# Mutations in an antibody Fv directed at a chalcone isomerase family protein

The target is a chalcone isomerase family protein from Comamonadaceae.

Target sequence: MAGEGVLRFLGFEIYRARLWVQPGFDADNYTAQPLALELTYQRNFTAEAIAKRSIEEMRRVGSFTPQQATGWQQALQAALPDVKPGDRLLGLYQPGAGAVFKMGGRVVGEVPDAEFSRLFFGIWLSPQTSEPGLRQALIAMTRPAGQP

Starting Fv, numbered sequentially along its heavy (H:) and light (L:) chains: VH: EVKLHQSGAELVNPGASVKISCKAPGYSFTKGSIEWVKQRPGHGLEWIGEIDPKNGKTNYNEKFKDKATFTADTSSNTAYMQLSSLTSDDSAVYYCAKGKFRYWGQGTTVTVSS VL: DIELTQSPSSMYASLGERVTITCKASQDIINLLNWFQQKPGKSPKTLIYHADILKDGVPSRFSGSGSGQDYSLIISSLEFEDMGIYYCLQTSLQPYTFGGGTKLELK

A model of the two together, with the target as the first chain:
């Protein structure tokens, strides 16, 4: 585990996030190595709401067409369950592959697009994230560039 | 189901080059990396490298970096591997794969004559 | 480079028998392990990806398990069409590497 943090909105905990990586993970080049991100939700959200918010946040990470946005939102909404407090959603990333989602040890969905996957995990791991404090908490145990 | 179609068998002279094609469905071609694999009888399987068709970025196994060159053509949904300076050691079956090896091409046999 | 050691290198088994094939990695590969089958003269056919996810269209008698460095492919009840060579493959760290294979033959 490389770190753990909490996303809050207006003082309320939304989810806890945990990041798992291999030794030697470079947070400044997160798309080059596999990783897993687990969200433990603290509130109810529909898959539709999660997908919409995710596409909005991906705009901070990189550029994509309106056609990609529509298709990715629909695919992500179809791949995710509705969540309630205590639900753990595990997202799996490997370079050059799409995103795979697990809950309770079972695959619940996937979005088979490598560009989507890079941008999606960038929501938490890109320097352009809307939550730089959460990013720092998630990568706290990784080695910064230039340290042995 | 992603179906990958590779070009046909090649019989070539030592020192020549050969270019193998791998065609993917248009809906999936740019959505992930294309992997290239070498298989020789008695030598197992070896990863040659990969190309991301969206941006053209390549990663080569160091063992093959002076042997193989990858390209991708999004207009035809076809990836290519060129093998250069062929020797008898290059005689093998070559596969393309997609979806991090969830889908495999049918293979292309390359035979380098003595 | 990550070495994958498959065991056994070959085996005989009877129809209906439970078969277990193992793959040991030289380091933690975080479940980024595929299993595929290859029949003579044919292309590989992936059975399991991500260590334990059954690929669509693969019979449910196939399953995968393991974590860290130790992984297994299980055939719960061997059928005639299951003969062939089985390989593991890791995608956690480039260069991606393959196990040496396990040849499964009918007793």
């Amino acid at each position: 585990m490389a770190g753990e943090g909490v996303l809050r909105f207006l003082g309320f905990e939304i989810y806890r996030a945990r990041l798992w990586v291999q030794p030697g993970f470079d947070a400044d080049n997160y798309t080059a190595q596999p990783l897993a991100l687990e969200l433990t939700y603290q509130r109810n959200f529909t898959a539709e709401a999660i997908a919409k918010r995710s596409i909005e946040e991906m705009r901070r990470v990189g550029s994509f067409t309106p056609q990609q946005a529509t298709g990715w939102q629909q695919a992500l909404q179809a791949a995710l369950p509705d969540v309630k407090p205590g639900d753990r959603l595990l997202g799996l990333y490997q370079p050059g592959a799409g995103a795979v989602f697990k809950m309770g040890g079972r695959v619940v969905g996937e979005v088979p697009d490598a560009e989507f996957s890079r941008l999606f995990f960038g929501i938490w791991l890109s320097p352009q994230t809307s939550e730089p404090g959460l990013r720092q908490a998630l990568i706290a145990m990784t080695r910064p560039a230039g340290q042995p | 189901e992603v179906k990958l179609h590779q070009s046909g068998a090649e019989l070539v002279n030592p020192g020549a080059s050969v270019k193998i094609s791998c065609k993917a469905p248009g809906y999936s071609f740019t959505k992930g990396s294309i992997e290239w694999v070498k298989q020789r009888p008695g030598h197992g399987l070896e990863w040659i490298g990969e190309i991301d068709p969206k941006n053209g970025k390549t990663n080569y196994n160091e063992k093959f970096k002076d042997k193989a060159t990858f390209t991708a053509d999004t207009s035809s949904n076809t990836a290519y591997m060129q093998l250069s300076s062929l020797t008898s050691d290059d005689s093998a079956v070559y596969y393309c794969a997609k979806g991090k090896f969830r889908y495999w091409g049918q293979g292309t046999t390359v035979t380098v004559s003595s | 480079d990550i070495e994958l050691t498959q065991s056994p290198s070959s085996m005989y088994a009877s129809l209906g028998e439970r078969v277990t094939i193992t793959c040991k990695a030289s380091q933690d590969i975080i479940n980024l392990l595929n299993w595929f089958q290859q029949k003579p003269g044919k292309s590989p056919k992936t059975l399991i990806y991500h260590a334990d996810i059954l690929k669509d269209g693969v019979p449910s008698r196939f399953s995968g398990s393991g974590s860290g460095q130790d992984y297994s492919l299980i055939i719960s009840s061997l059928e005639f069409e299951d003969m062939g060579i089985y390989y593991c493959l890791q995608t956690s760290l480039q260069p991606y590497t393959f196990g040496g294979g396990t040849k499964l033959e009918l007793k």

All structures and binding effects described here are computed and would need confirmation by experiment.

## Valine in place of L:Ser92

With valine in place of L:Ser92, predicted binding is, in short, far worse. The serine, in CDR-L3, only grazes target Gln22 and Pro34, yet the variant cannot be placed reliably on the target. A branched side chain may be too bulky here. The starting design remains the baseline.

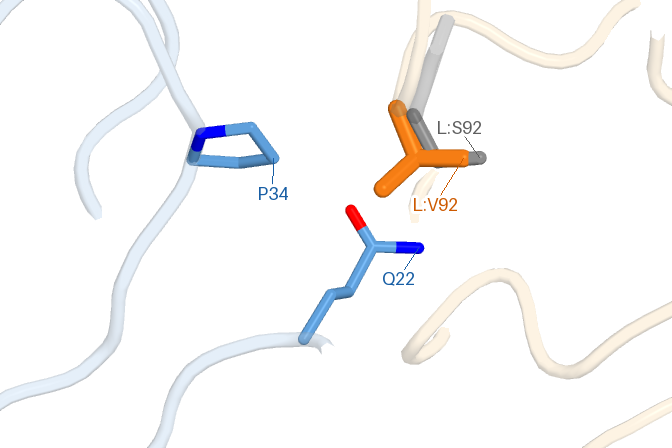
Valine (orange) in place of L:Ser92 (gray), overlaid on the earlier pose, with target Gln22 and Pro34 in blue. Dashes in these pictures mark polar contacts in a single prediction; the description keeps to bonds found in a majority of the models.

## Tryptophan in place of H:Ser33

Tryptophan in place of H:Ser33 gives higher predicted affinity than the baseline. This CDR-H1 position keeps its main-chain hydrogen bond to target Gly96 and now also rests against that residue. Glycine leaves the backbone exposed, which plausibly suits a flat ring. Although H:Lys54 loses its salt bridge to target Glu115, the mutation is carried forward.

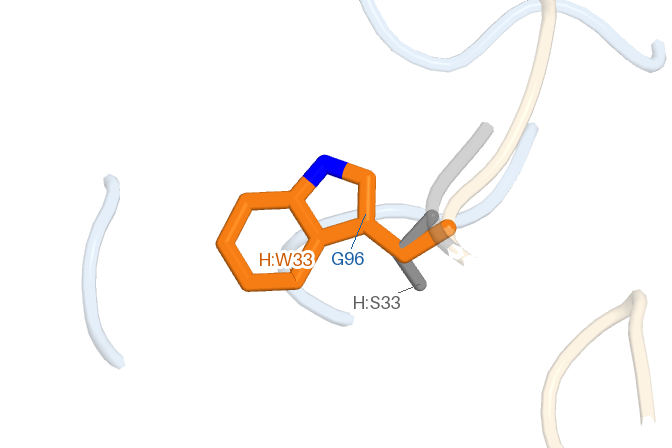
Tryptophan in place of H:Ser33, with target Gly96.

## Serine in place of H:Gly32 and tyrosine in place of H:Lys100

Serine in place of H:Gly32, combined with tyrosine in place of H:Lys100, is predicted to be strongly destabilizing for binding. In the baseline, the CDR-H1 glycine brushes target Gly96 and Ala114, while the CDR-H3 lysine lies against target Gln94 and hydrogen-bonds to the Pro95 backbone. The variant has no dependable binding mode, and neither mutation can be blamed alone. Both are dropped.

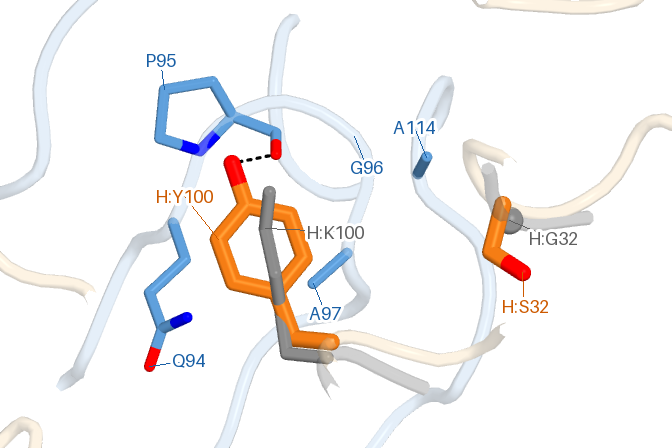
Serine in place of H:Gly32 and tyrosine in place of H:Lys100, with target Gln94 through Ala97 and Ala114.

## Arginine in place of L:Leu93

The variant with arginine in place of L:Leu93 is expected to bind more tightly than the baseline. Whereas the CDR-L3 leucine scarcely reaches target Gln22, arginine hydrogen-bonds to the backbone of target Pro23. L:His50 also gains a hydrogen bond to target Gln94. A long side chain bearing a donor seems to suit this site, and arginine is retained.

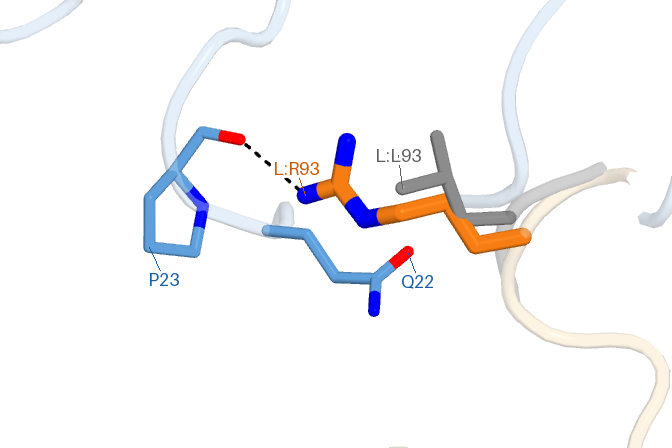
Arginine in place of L:Leu93, with target Gln22 and Pro23.

## Phenylalanine in place of L:Arg93

With phenylalanine in place of L:Arg93, modelled binding deteriorates. The ring leans on target Gln22 but has no donor for the Pro23 backbone, and packing apparently does not compensate for the lost hydrogen bond. Arginine stays.

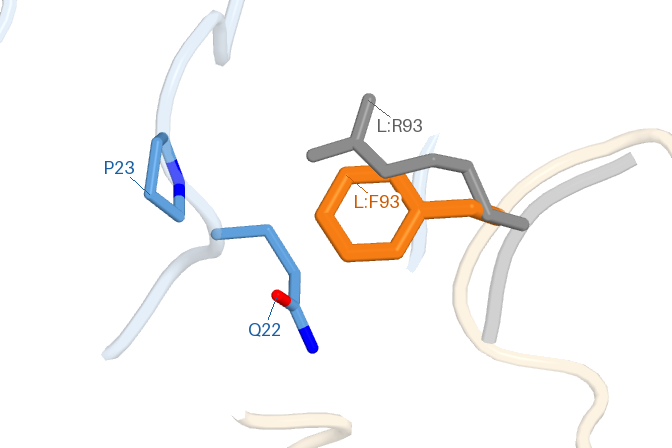
Phenylalanine in place of L:Arg93, with target Gln22 and Pro23.

## Tyrosine in place of L:Ile53

Tyrosine in place of L:Ile53 leaves the predicted hold on the target looser. Either side chain at this CDR-L2 position meets Val107 on a target strand. Elsewhere, L:His50 trades its hydrogen bond to target Gln94 for contact with Val100, and H:Lys100 gains contact with target Ala97. The larger ring may unsettle its neighbours, although these mixed changes establish no cause. Isoleucine is kept.

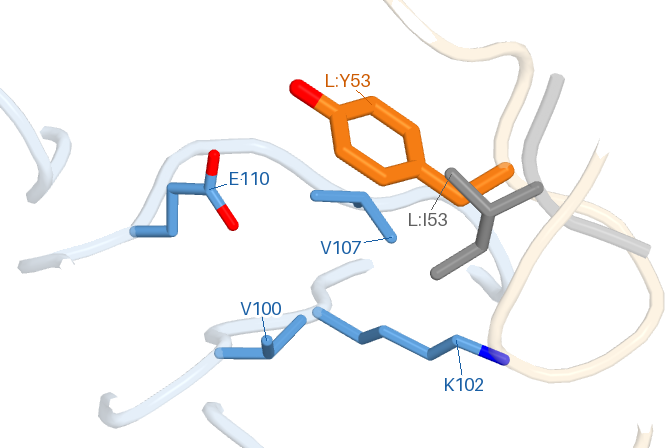
Tyrosine in place of L:Ile53, with target Val100, Lys102, Val107 and Glu110.

## Isoleucine in place of L:Asp52

For isoleucine in place of L:Asp52, the prediction can be summed up as much worse. The CDR-L2 aspartate forms a salt bridge with target Lys102, and the variant yields no trustworthy arrangement of the complex. A hydrocarbon side chain cannot balance the lysine's charge, which suggests that this ion pair is an important anchor. The baseline stands.

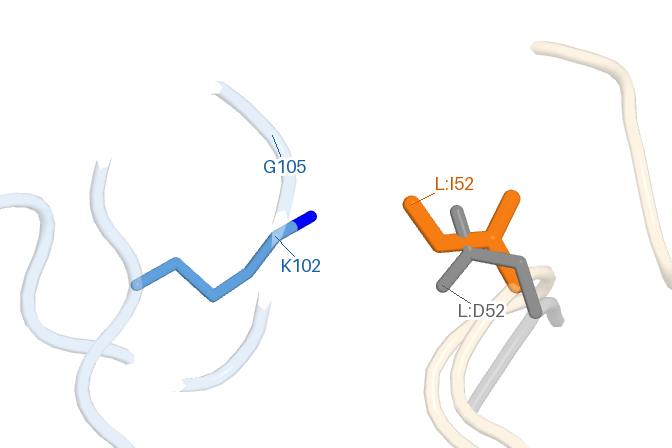
Isoleucine in place of L:Asp52, with target Lys102 and Gly105.

## Histidine in place of L:Ser92

Histidine in place of L:Ser92 gives far lower computed affinity than the baseline. Serine sits lightly beside target Gln22 and Pro34, whereas histidine, like valine, leaves the binding geometry unresolved. Since these chemically different replacements are both larger than serine, limited room is the likely explanation. Serine remains.

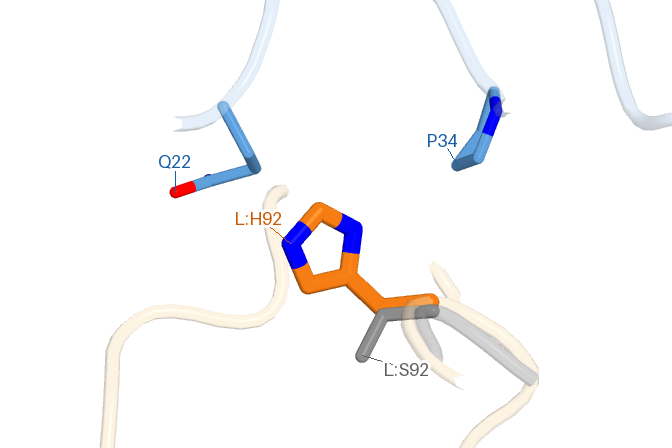
Histidine in place of L:Ser92, with target Gln22 and Pro34.

## Leucine in place of H:Gly32

Leucine in place of H:Gly32 is predicted to stabilize binding. Glycine makes only glancing contact with target Gly96 and Ala114, while leucine settles against target Ala97, as H:Lys100 now does too. Covering this small nonpolar loop residue plausibly outweighs the loss of the hydrogen bond between L:His50 and target Gln94. Leucine joins the baseline.

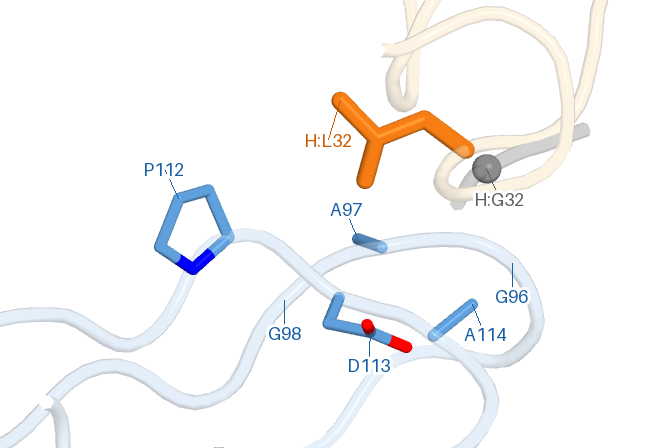
Leucine in place of H:Gly32, with target Gly96 through Gly98 and Pro112 through Ala114.

## Tyrosine in place of H:Lys54

The variant with tyrosine in place of H:Lys54 is expected to bind about as well as the baseline. The CDR-H2 lysine now only skims target Gln68 and Glu115. Tyrosine lies against Glu115, on a target helix, but the added contact brings no evident benefit and the mutation is not adopted.

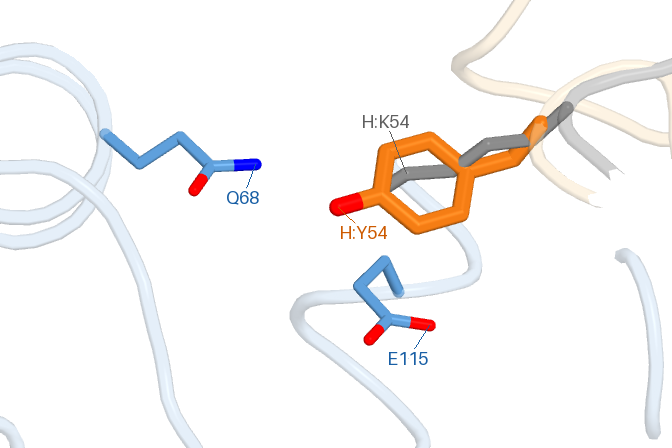
Tyrosine in place of H:Lys54, with target Gln68 and Glu115.

## Arginine in place of H:Lys54 and valine in place of L:Leu32

With arginine in place of H:Lys54 and valine in place of L:Leu32, predicted binding improves. Arginine rests on target Glu115 and forms a salt bridge with it, but also approaches the like charge of target Arg118. Valine, in CDR-L1, preserves leucine's contacts with target Pro34 and Gln94. In addition, L:Ile30 reaches target Val21, and L:Ser92 hydrogen-bonds to target Gln22. Both mutations are carried forward, although this comparison cannot apportion the gain.

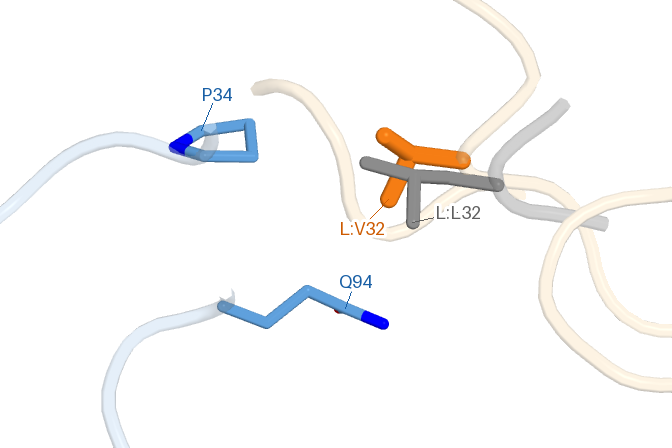
Valine in place of L:Leu32, with target Pro34 and Gln94.

## Isoleucine in place of H:Leu32

Isoleucine in place of H:Leu32 leaves the modelled grip much as it was. It keeps contact with target Ala97 and adds Pro112. Meanwhile, H:Arg54 and H:Lys100 lose their packing against target Glu115 and Ala97, respectively, and L:Tyr49 loses its hydrogen bond to target Glu110. These changes may roughly cancel, and leucine stays.

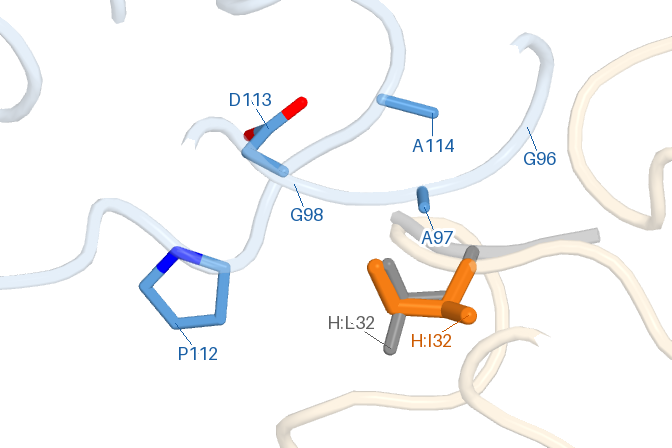
Isoleucine in place of H:Leu32, with target Gly96 through Gly98 and Pro112 through Ala114.

## Lysine in place of H:Arg54

The predicted effect of lysine in place of H:Arg54 is, in a word, neutral. This reversion gives up the packing and salt bridge with target Glu115, but also removes the close approach to target Arg118. Because L:Val32 is still present, the valine probably accounts for most of the earlier paired gain. The baseline keeps arginine.

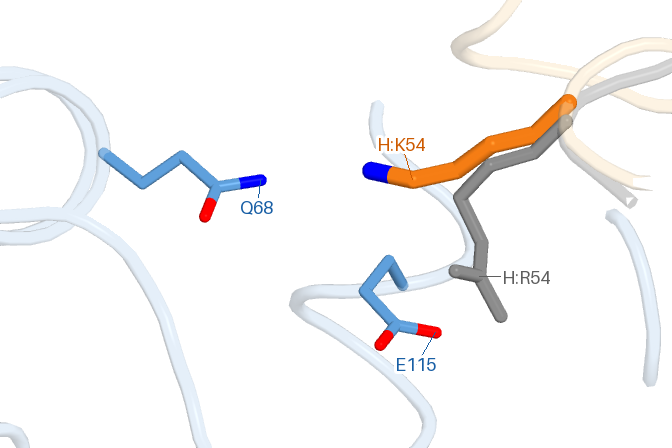
Lysine in place of H:Arg54, with target Gln68 and Glu115.

## Tyrosine in place of L:Arg93

Tyrosine in place of L:Arg93 gives a computed affinity similar to the baseline's. It contacts target Gln22, as phenylalanine does, but also preserves the hydrogen bond to the Pro23 backbone. This suggests that a donor matters more here than a positive charge. A main-chain hydrogen bond to target Gln22 also shifts from L:Asp28 to L:Ser92. Arginine is retained.

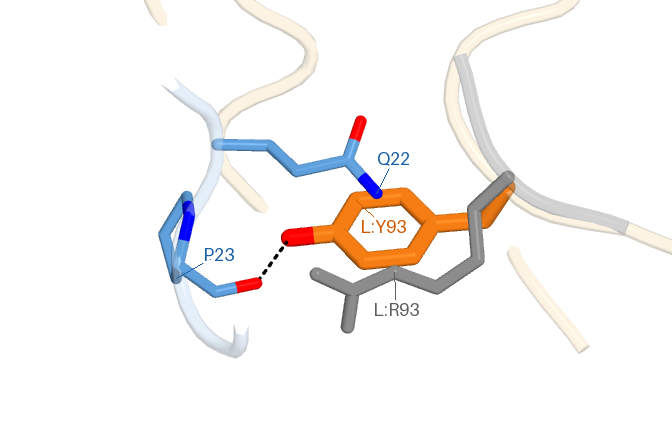
Tyrosine in place of L:Arg93, with target Gln22 and Pro23.

## Alanine in place of L:Ser92

Alanine in place of L:Ser92 is predicted to be neutral for binding. It loses serine's hydrogen bond to target Gln22 and makes only faint contact with Gln22 and Pro34. Small size thus seems more important than the hydroxyl, although the valine and histidine results come from earlier baselines. Serine is kept.

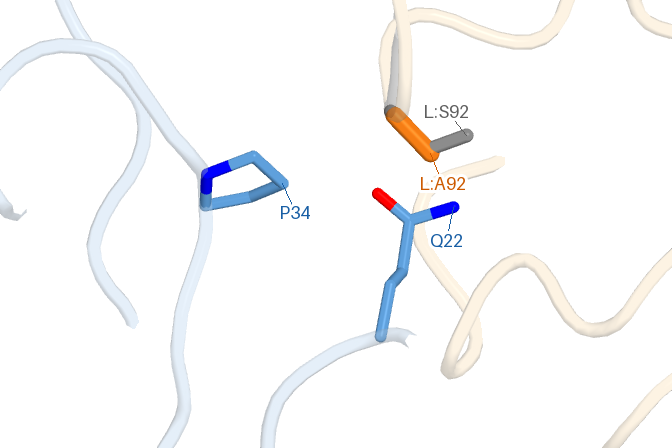
Alanine in place of L:Ser92, with target Gln22 and Pro34.

## Valine in place of L:Ile30

The variant with valine in place of L:Ile30 is expected to bind about as tightly as the baseline. The shorter CDR-L1 side chain still meets target Gln22 but withdraws from Val21 and Pro34. L:Ser92 now bonds to target Gln22 through its backbone instead of its side chain, and L:Asp28 loses its bond to that residue. This patch appears to tolerate rearrangement, and the baseline is unchanged.

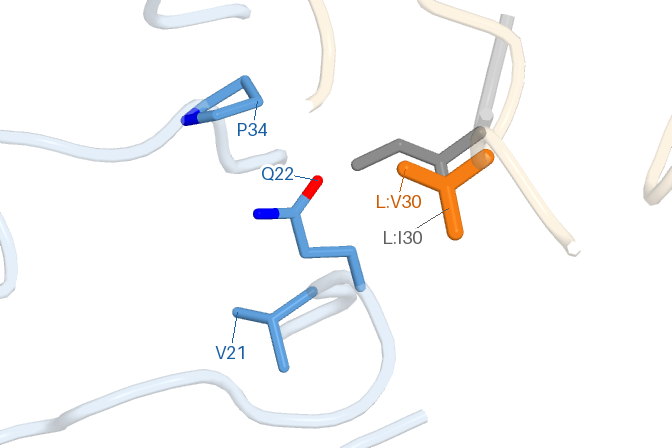
Valine in place of L:Ile30, with target Val21, Gln22 and Pro34.

## The final design and the target's preferences

The best design has leucine in place of H:Gly32, tryptophan in place of H:Ser33, arginine in place of H:Lys54, valine in place of L:Leu32 and arginine in place of L:Leu93. It is predicted to bind far better than the starting Fv, through a confidently modelled interface.

Final sequence: VH: EVKLHQSGAELVNPGASVKISCKAPGYSFTKLWIEWVKQRPGHGLEWIGEIDPRNGKTNYNEKFKDKATFTADTSSNTAYMQLSSLTSDDSAVYYCAKGKFRYWGQGTTVTVSS VL: DIELTQSPSSMYASLGERVTITCKASQDIINVLNWFQQKPGKSPKTLIYHADILKDGVPSRFSGSGSGQDYSLIISSLEFEDMGIYYCLQTSRQPYTFGGGTKLELK

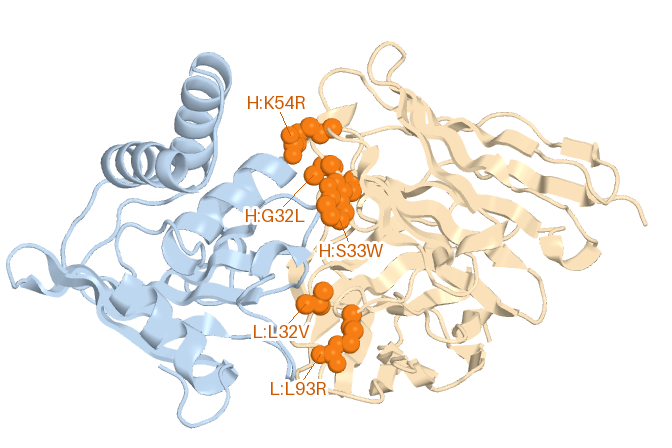
The final complex, with the target in pale blue, the binder in pale orange and the mutated side chains as orange spheres.

The predictions favor a binder that covers the target loop from Gln94 to Ala97, with tryptophan at H:33, leucine or isoleucine at H:32 and, by inference, the compact valine at L:32. H:Lys100 and L:Thr91 hydrogen-bond to this loop, and H:Arg102 pairs with target Glu110, though their individual contributions are untested. The light chain is best served by aspartate at L:52 opposite target Lys102, a long donor such as arginine or tyrosine at L:93 for the target Pro23 backbone, and serine or alanine at L:92.

H:54 accepts lysine, arginine or tyrosine, and L:30 accepts isoleucine or valine. The predictions argue against bulk at L:92, a hydrophobic replacement for L:Asp52, tyrosine at L:53, a side chain without a donor at L:93, and the combination of serine at H:32 with tyrosine at H:100.